Client: My target is TssJ, a lipoprotein of the type VI secretion system in Pseudomonadota.

Its sequence is: MLPVRLKQPDNQRRHPQGQCNKGDSVSHSDTVHSSYASRDPATQAPAHGRRGCLLAVAAATLLAACAAPEKPVTTPVTLTLVAAPDTNPDAQGRASPLVTRYYVLKAPGAFELADFFALQDKDTATLGADLVQREEVVLRPGEQRAVRMTLAADAKALGFTGAYRDLSHARWRQSATLTPGQPLNLTVTFGAQGIALTPR

The starting minibinder, 84 residues long, is: SNWNKYTLKKEVPYKPKDDDDPDRYYEINIFLAENDDGDKKYRVLVFDIDEKKLDPELIDPSLEYDASLTEKEVLEKTIEELEQ

Backbone model:
Amino acid sequence: MLPVRLKQPDNQRRHPQGQCNKGDSVSHSDTVHSSYASRDPATQAPAHGRRGCLLAVAAATLLAACAAPEKPVTTPVTLTLVAAPDTNPDAQGRASPLVTRYYVLKAPGAFELADFFALQDKDTATLGADLVQREEVVLRPGEQRAVRMTLAADAKALGFTGAYRDLSHARWRQSATLTPGQPLNLTVTFGAQGIALTPR
Amino acid sequence: SNWNKYTLKKEVPYKPKDDDDPDRYYEINIFLAENDDGDKKYRVLVFDIDEKKLDPELIDPSLEYDASLTEKEVLEKTIEELEQ
């Protein structure tokens, strides 16, 4: 009996908290006794100017607040993952489904230095702080799949692997550089000879 | 050391003893891996194949064996792991 990859536990165990930091004696009594024996302040000088001027100032400040967002640099990425009709051949030359992964990385170095089995078995430890995101996708021969991402500025590279039946004759690893803020449209073709990248 | 040189030594379908599903089997792929210093070891990938689903599953983790073993011994030890 082989060990099976553990399923993730239920997605949430958090309970809504009732009260947070309110264990002390409560002086939060409602002090909104409106109109404490107040009489109309008819003796106030007319300090209120025209409401139109106040509205114009308020509108200007609201527009400035809405019009000045801080925009973090992001990188739009579109991947087209393509399994060639002859991908991942078996010993008889027949195409096979391929277990693939793509990685979003802060730097390509650890990914490019790792061996296949380190990435397959221990990619989180192997990539360490470089790892931003990892996805596993099984592609069948002739299958095409689109992936769209909006990446943060610390994403500087993409890594791709395929668990080819014959790792010795297939290019099972490829990477691409990202320039933060520069959109990338990339076709990733998993063919019989390995992974080929075609930028668009 | 960089263990990036692989030679595929065997590719073997294996049907578990107590599995009577005709569409389920393992694919056992045995590689000889070599590092930059010329050291060698076996690495083994095992795919759980269900031909009805067409989506293989890699058995995690992969297997590793000493290079002094024969390919037959590596296969036999892999099968023992699969039958546990």

Where does it sit?

Consultant: On a site made largely of loops, with some helix and strand. There the target offers hydrophobic Phe116, Phe117, Leu167 and Trp172, along with charged Asp115, Asp121, Arg140 and Arg165. All structures here are predictions, and every effect on binding comes from a computed score rather than a measurement.

Client: What does the first trial, glutamine in place of the binder's Glu11, do?

Consultant: Predicted binding is essentially unchanged. A salt bridge to the target's Arg165 gives way to a hydrogen bond with its Ala91 backbone, which may compensate. The starting design remains the reference, meaning the best so far, on which each change is made.

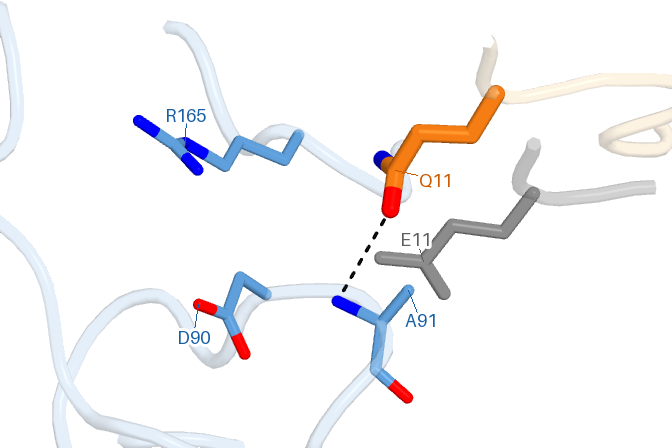
Glutamine (orange) in place of Glu11 (gray), with target Asp90, Ala91 and Arg165 in blue. Dashes in these pictures mark polar contacts in a single prediction; the text counts only contacts that most of the models share.

Client: And asparagine in place of Tyr6?

Consultant: Computed binding goes down sharply. From the binder's first strand, tyrosine hydrogen-bonds to the target's Phe116 backbone and nestles against Phe116, Phe117, Leu167 and Trp172. With asparagine the binder cannot be placed reliably, probably because a small polar group cannot cover that hydrophobic patch.

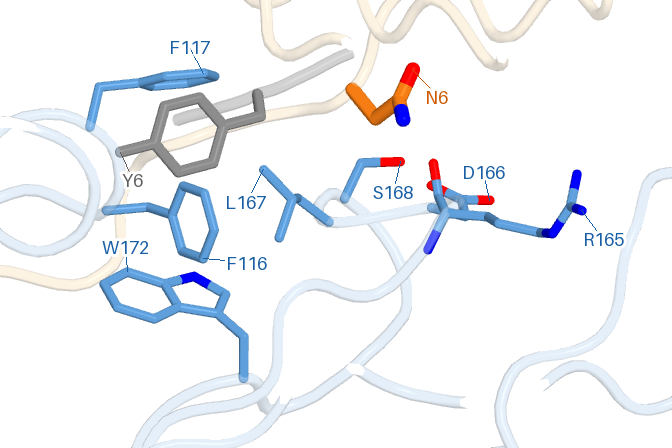
Asparagine in place of Tyr6, overlaid on the earlier pose, with target Phe116, Phe117, Leu167 and Trp172.

Client: Aspartate in place of Trp3?

Consultant: Predicted binding is greatly reduced. This loop tryptophan rests against the target's Asp115, while the variant has no dependable pose. Losing a broad ring and bringing a negative charge near Asp115 could both contribute.

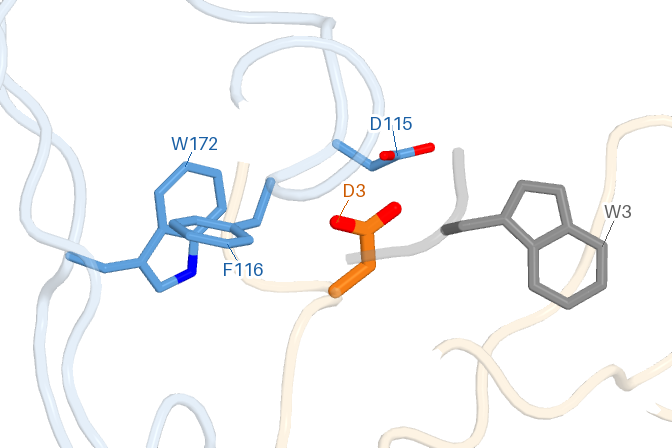
Aspartate in place of Trp3, overlaid on the earlier pose, with target Asp115, Phe116 and Trp172.

Client: What about aspartate in place of Glu27?

Consultant: Computed binding holds about level, so the reference stays. The shorter acid on the second strand still forms the salt bridge to the target's Arg165. Elsewhere, binder Phe31 gains contact with Arg165, and binder Asn4 leaves target Asp115.

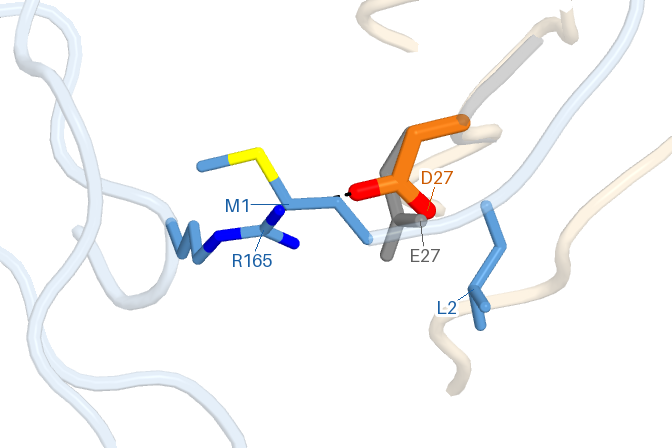
Aspartate in place of Glu27, with the old binder overlaid on the new pose, and target Met1, Leu2 and Arg165.

Client: Aspartate in place of Ser62?

Consultant: That is predicted to weaken binding. The loop serine touches the target's Phe117 and hydrogen-bonds to its Asp121 through both backbone and side chain. Aspartate instead forms salt bridges with target Lys7 and Lys122, which apparently fail to offset the lost contacts and the like charge beside Asp121.

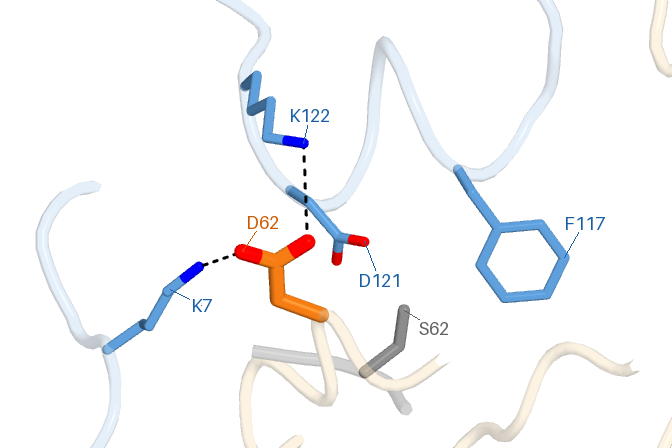
Aspartate in place of Ser62, with target Lys7, Phe117, Asp121 and Lys122.

Client: Glutamate in place of Tyr6?

Consultant: The variant is far inferior by the score. It adopts a different pose, where glutamate hydrogen-bonds to the target's Ser168 and lies near the like-charged Asp166. As with asparagine, the likely cost is losing the ring and its hydrogen bond at the hydrophobic patch.

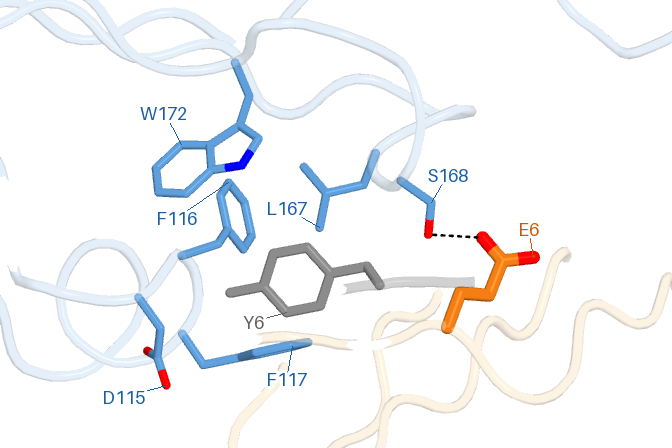
Glutamate in place of Tyr6, with target Phe116, Phe117, Leu167, Ser168 and Trp172.

Client: Lysine in place of Gln84?

Consultant: Predicted binding is about the same, and the change is not kept. Neither residue, at the binder's C-terminus, makes lasting contact with the target.

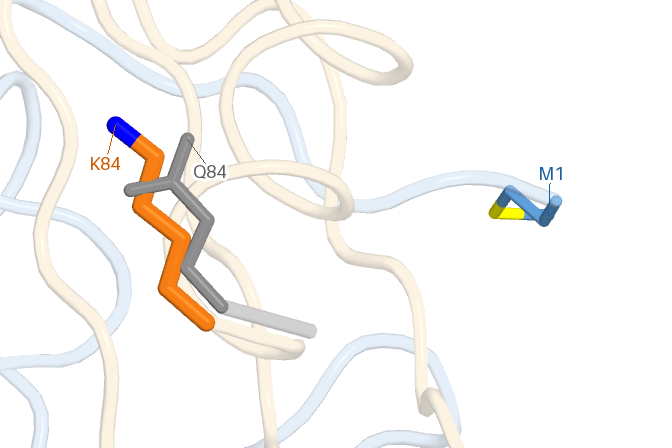
Lysine in place of Gln84, with target Met1.

Client: How does histidine in place of Thr7 fare?

Consultant: Computed binding goes down. Both residues only graze the target's Ser168 from the first strand, and binder Tyr6 even gains a backbone hydrogen bond to that serine. The contacts do not explain the loss.

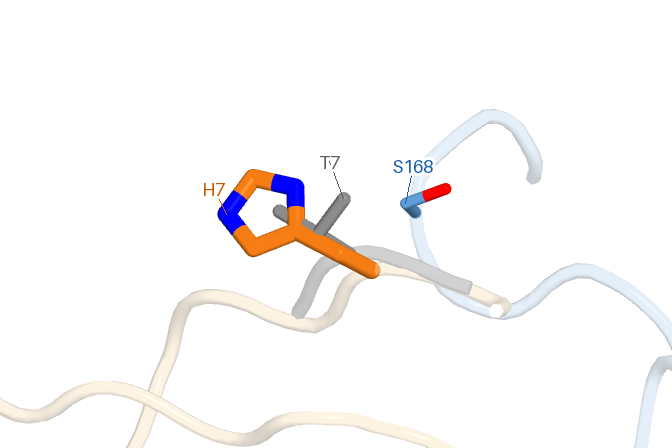
Histidine in place of Thr7, with target Ser168.

Client: Alanine in place of Pro61?

Consultant: Predicted binding is improved, and this becomes the reference. The loop proline lies against the target's Asp121, whereas alanine also reaches Gln120 in a shifted pose. Binder Arg43 loses its salt bridge to Asp121, and binder Ser62 loses its backbone hydrogen bond there and its contact with target Phe117. Removing proline's rigid ring may let the loop settle well enough to outweigh these losses.

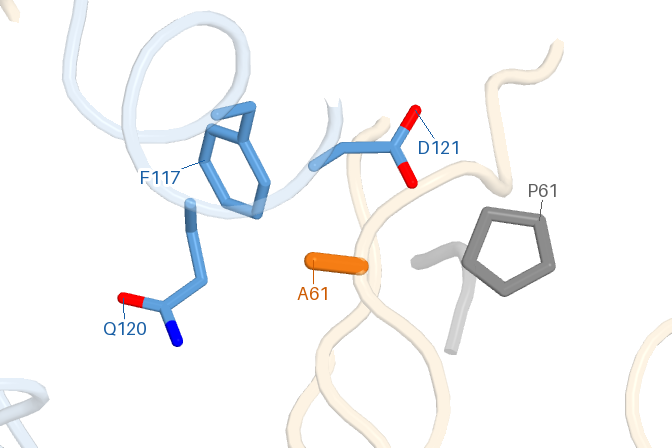
Alanine in place of Pro61, with target Phe117, Gln120 and Asp121.

Client: Serine in place of Leu54?

Consultant: This variant is predicted to bind more weakly than the new reference. Leucine, on the fourth strand, only brushes the target's Pro97 and Arg140, while serine makes a backbone hydrogen bond to Arg140. Hydrophobic bulk may matter here, though such light contacts leave that uncertain.

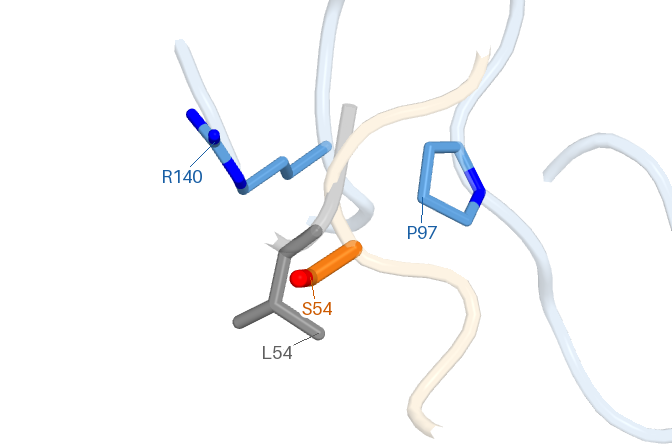
Serine in place of Leu54, with the old binder overlaid on the new pose, and target Pro97 and Arg140.

Client: What about glutamine in place of Lys15?

Consultant: Computed binding goes up, so Gln15 joins Ala61 in the reference. Neither residue at this loop position steadily touches the target. Elsewhere, binder Tyr26 meets target Arg5, and binder Leu54 settles against target Arg140. The effect looks indirect, and its cause is unclear.

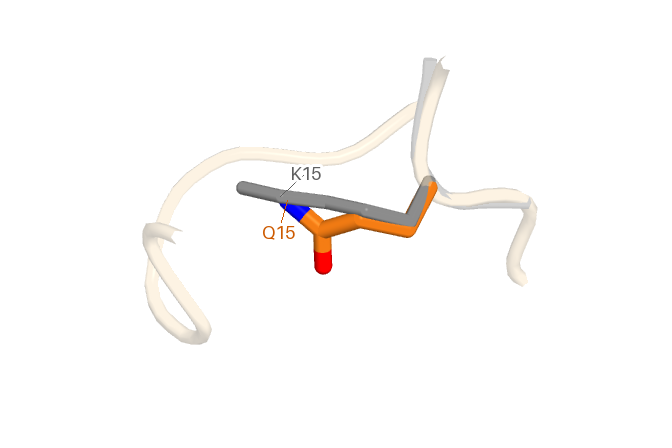
Glutamine in place of Lys15, with the old binder overlaid on the new pose and no target residue near enough to draw.

Client: And glutamine in place of Glu11, now on this reference?

Consultant: Predicted binding is greatly reduced. The salt bridge to the target's Arg165 disappears, and glutamine only skims Ala91 and Arg165. As the pose shifts, binder Phe31 trades target Phe117 and Arg165 for Asp166, and binder Phe47 loses target Val99. The same change is neutral in the starting design, perhaps because the hydrogen bond to Ala91 forms there.

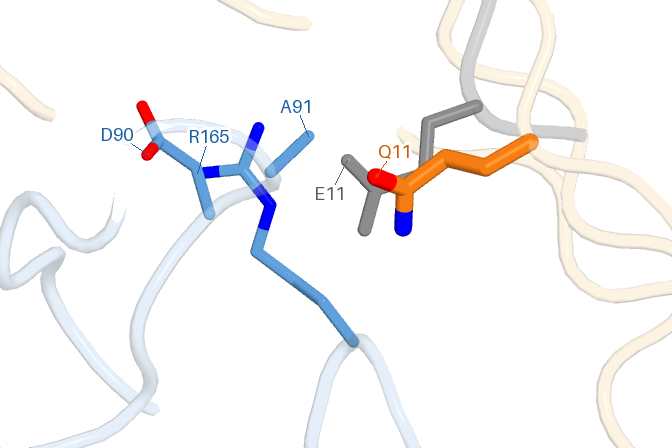
Glutamine in place of Glu11, with target Asp90, Ala91 and Arg165.

Client: Isoleucine in place of Pro56?

Consultant: It is predicted to strengthen binding and is carried forward. On the fourth strand, proline contacts the target's Pro97, Val99 and Val138, while isoleucine contacts Pro97 and Leu98. Binder Asn29 gains a hydrogen bond to the target's Arg165 backbone, and binder Leu45 reaches target Leu167. Binder Phe31 trades target Phe117 and Arg165 for Asp166, and binder Tyr26 leaves target Arg5. Isoleucine generally suits strands better than proline, which may help seat the sheet.

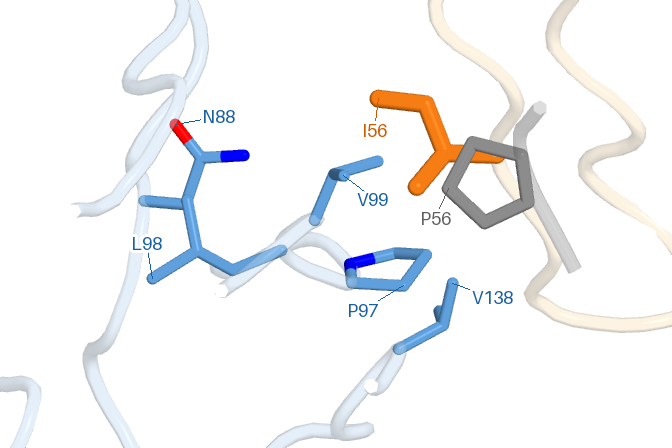
Isoleucine in place of Pro56, with target Pro97, Leu98, Val99 and Val138.

Client: Methionine in place of Leu54?

Consultant: Computed binding hardly moves, so leucine stays. Both lie against the target's Arg140 and make a backbone hydrogen bond to it. Methionine also reaches target Pro97 and Pro141, and binder Glu57 gains a salt bridge to target Arg13, without evident benefit.

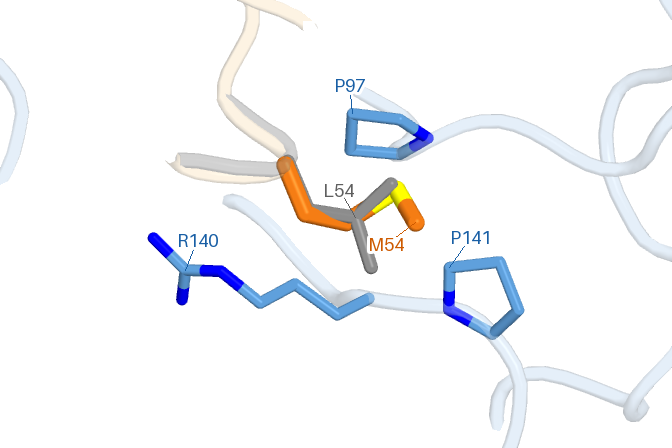
Methionine in place of Leu54, with the old binder overlaid on the new pose, and target Pro97, Arg140 and Pro141.

Client: Tryptophan in place of Ala61?

Consultant: That is inferior by the score. Alanine sits against the target's Gln120, whereas tryptophan meets its Leu6 in a shifted pose. Although binder Ser62 gains a hydrogen bond to target Asp121, the large ring probably does not fit where alanine does.

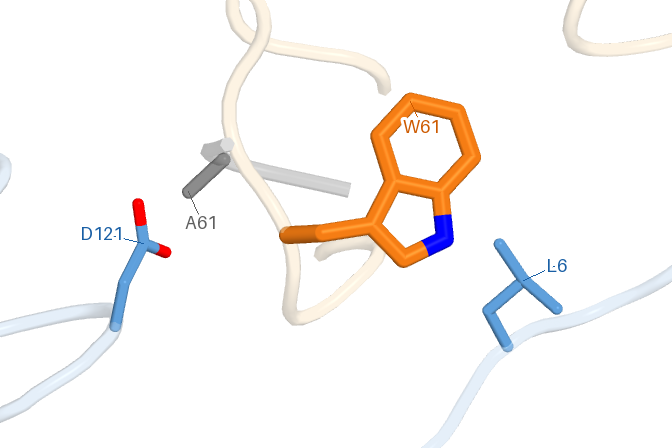
Tryptophan in place of Ala61, with the old binder overlaid on the new pose, and target Leu6 and Asp121.

Client: Which design is best overall?

Consultant: The one carrying Gln15, Ile56 and Ala61. It is predicted to bind far more tightly than the start, with a confidently modelled interface.

Its sequence is: SNWNKYTLKKEVPYQPKDDDDPDRYYEINIFLAENDDGDKKYRVLVFDIDEKKLDIELIDASLEYDASLTEKEVLEKTIEELEQ

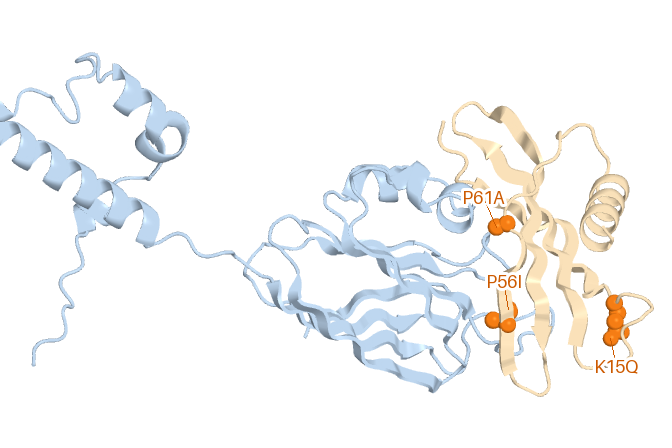
The final complex, with the target pale blue, the binder pale orange and the changed side chains as orange spheres.

Client: So what does this target want from a binder?

Consultant: The predictions favor aromatic anchors: Tyr6 on the target's Phe116, Phe117, Leu167 and Trp172, and Trp3 against its Asp115. Binder Phe31 and Leu45 help cover the hydrophobic patch. Acids at binder positions 11 and 27 pair with target Arg165, and either acid serves at 27.

They also favor a sizeable hydrophobic residue at 54 beside target Arg140, isoleucine at 56 against target Pro97 and Leu98, and a small alanine at 61 by target Gln120. Glutamine at 15 and threonine at 7 are preferred for reasons the contacts leave open.

They argue against polar or acidic replacements for the anchors, an acid at 62 near target Asp121, serine at 54 and bulk at 61. Neutralizing Glu11 is risky too: a change tolerated in one design can sharply reduce computed binding in a close relative.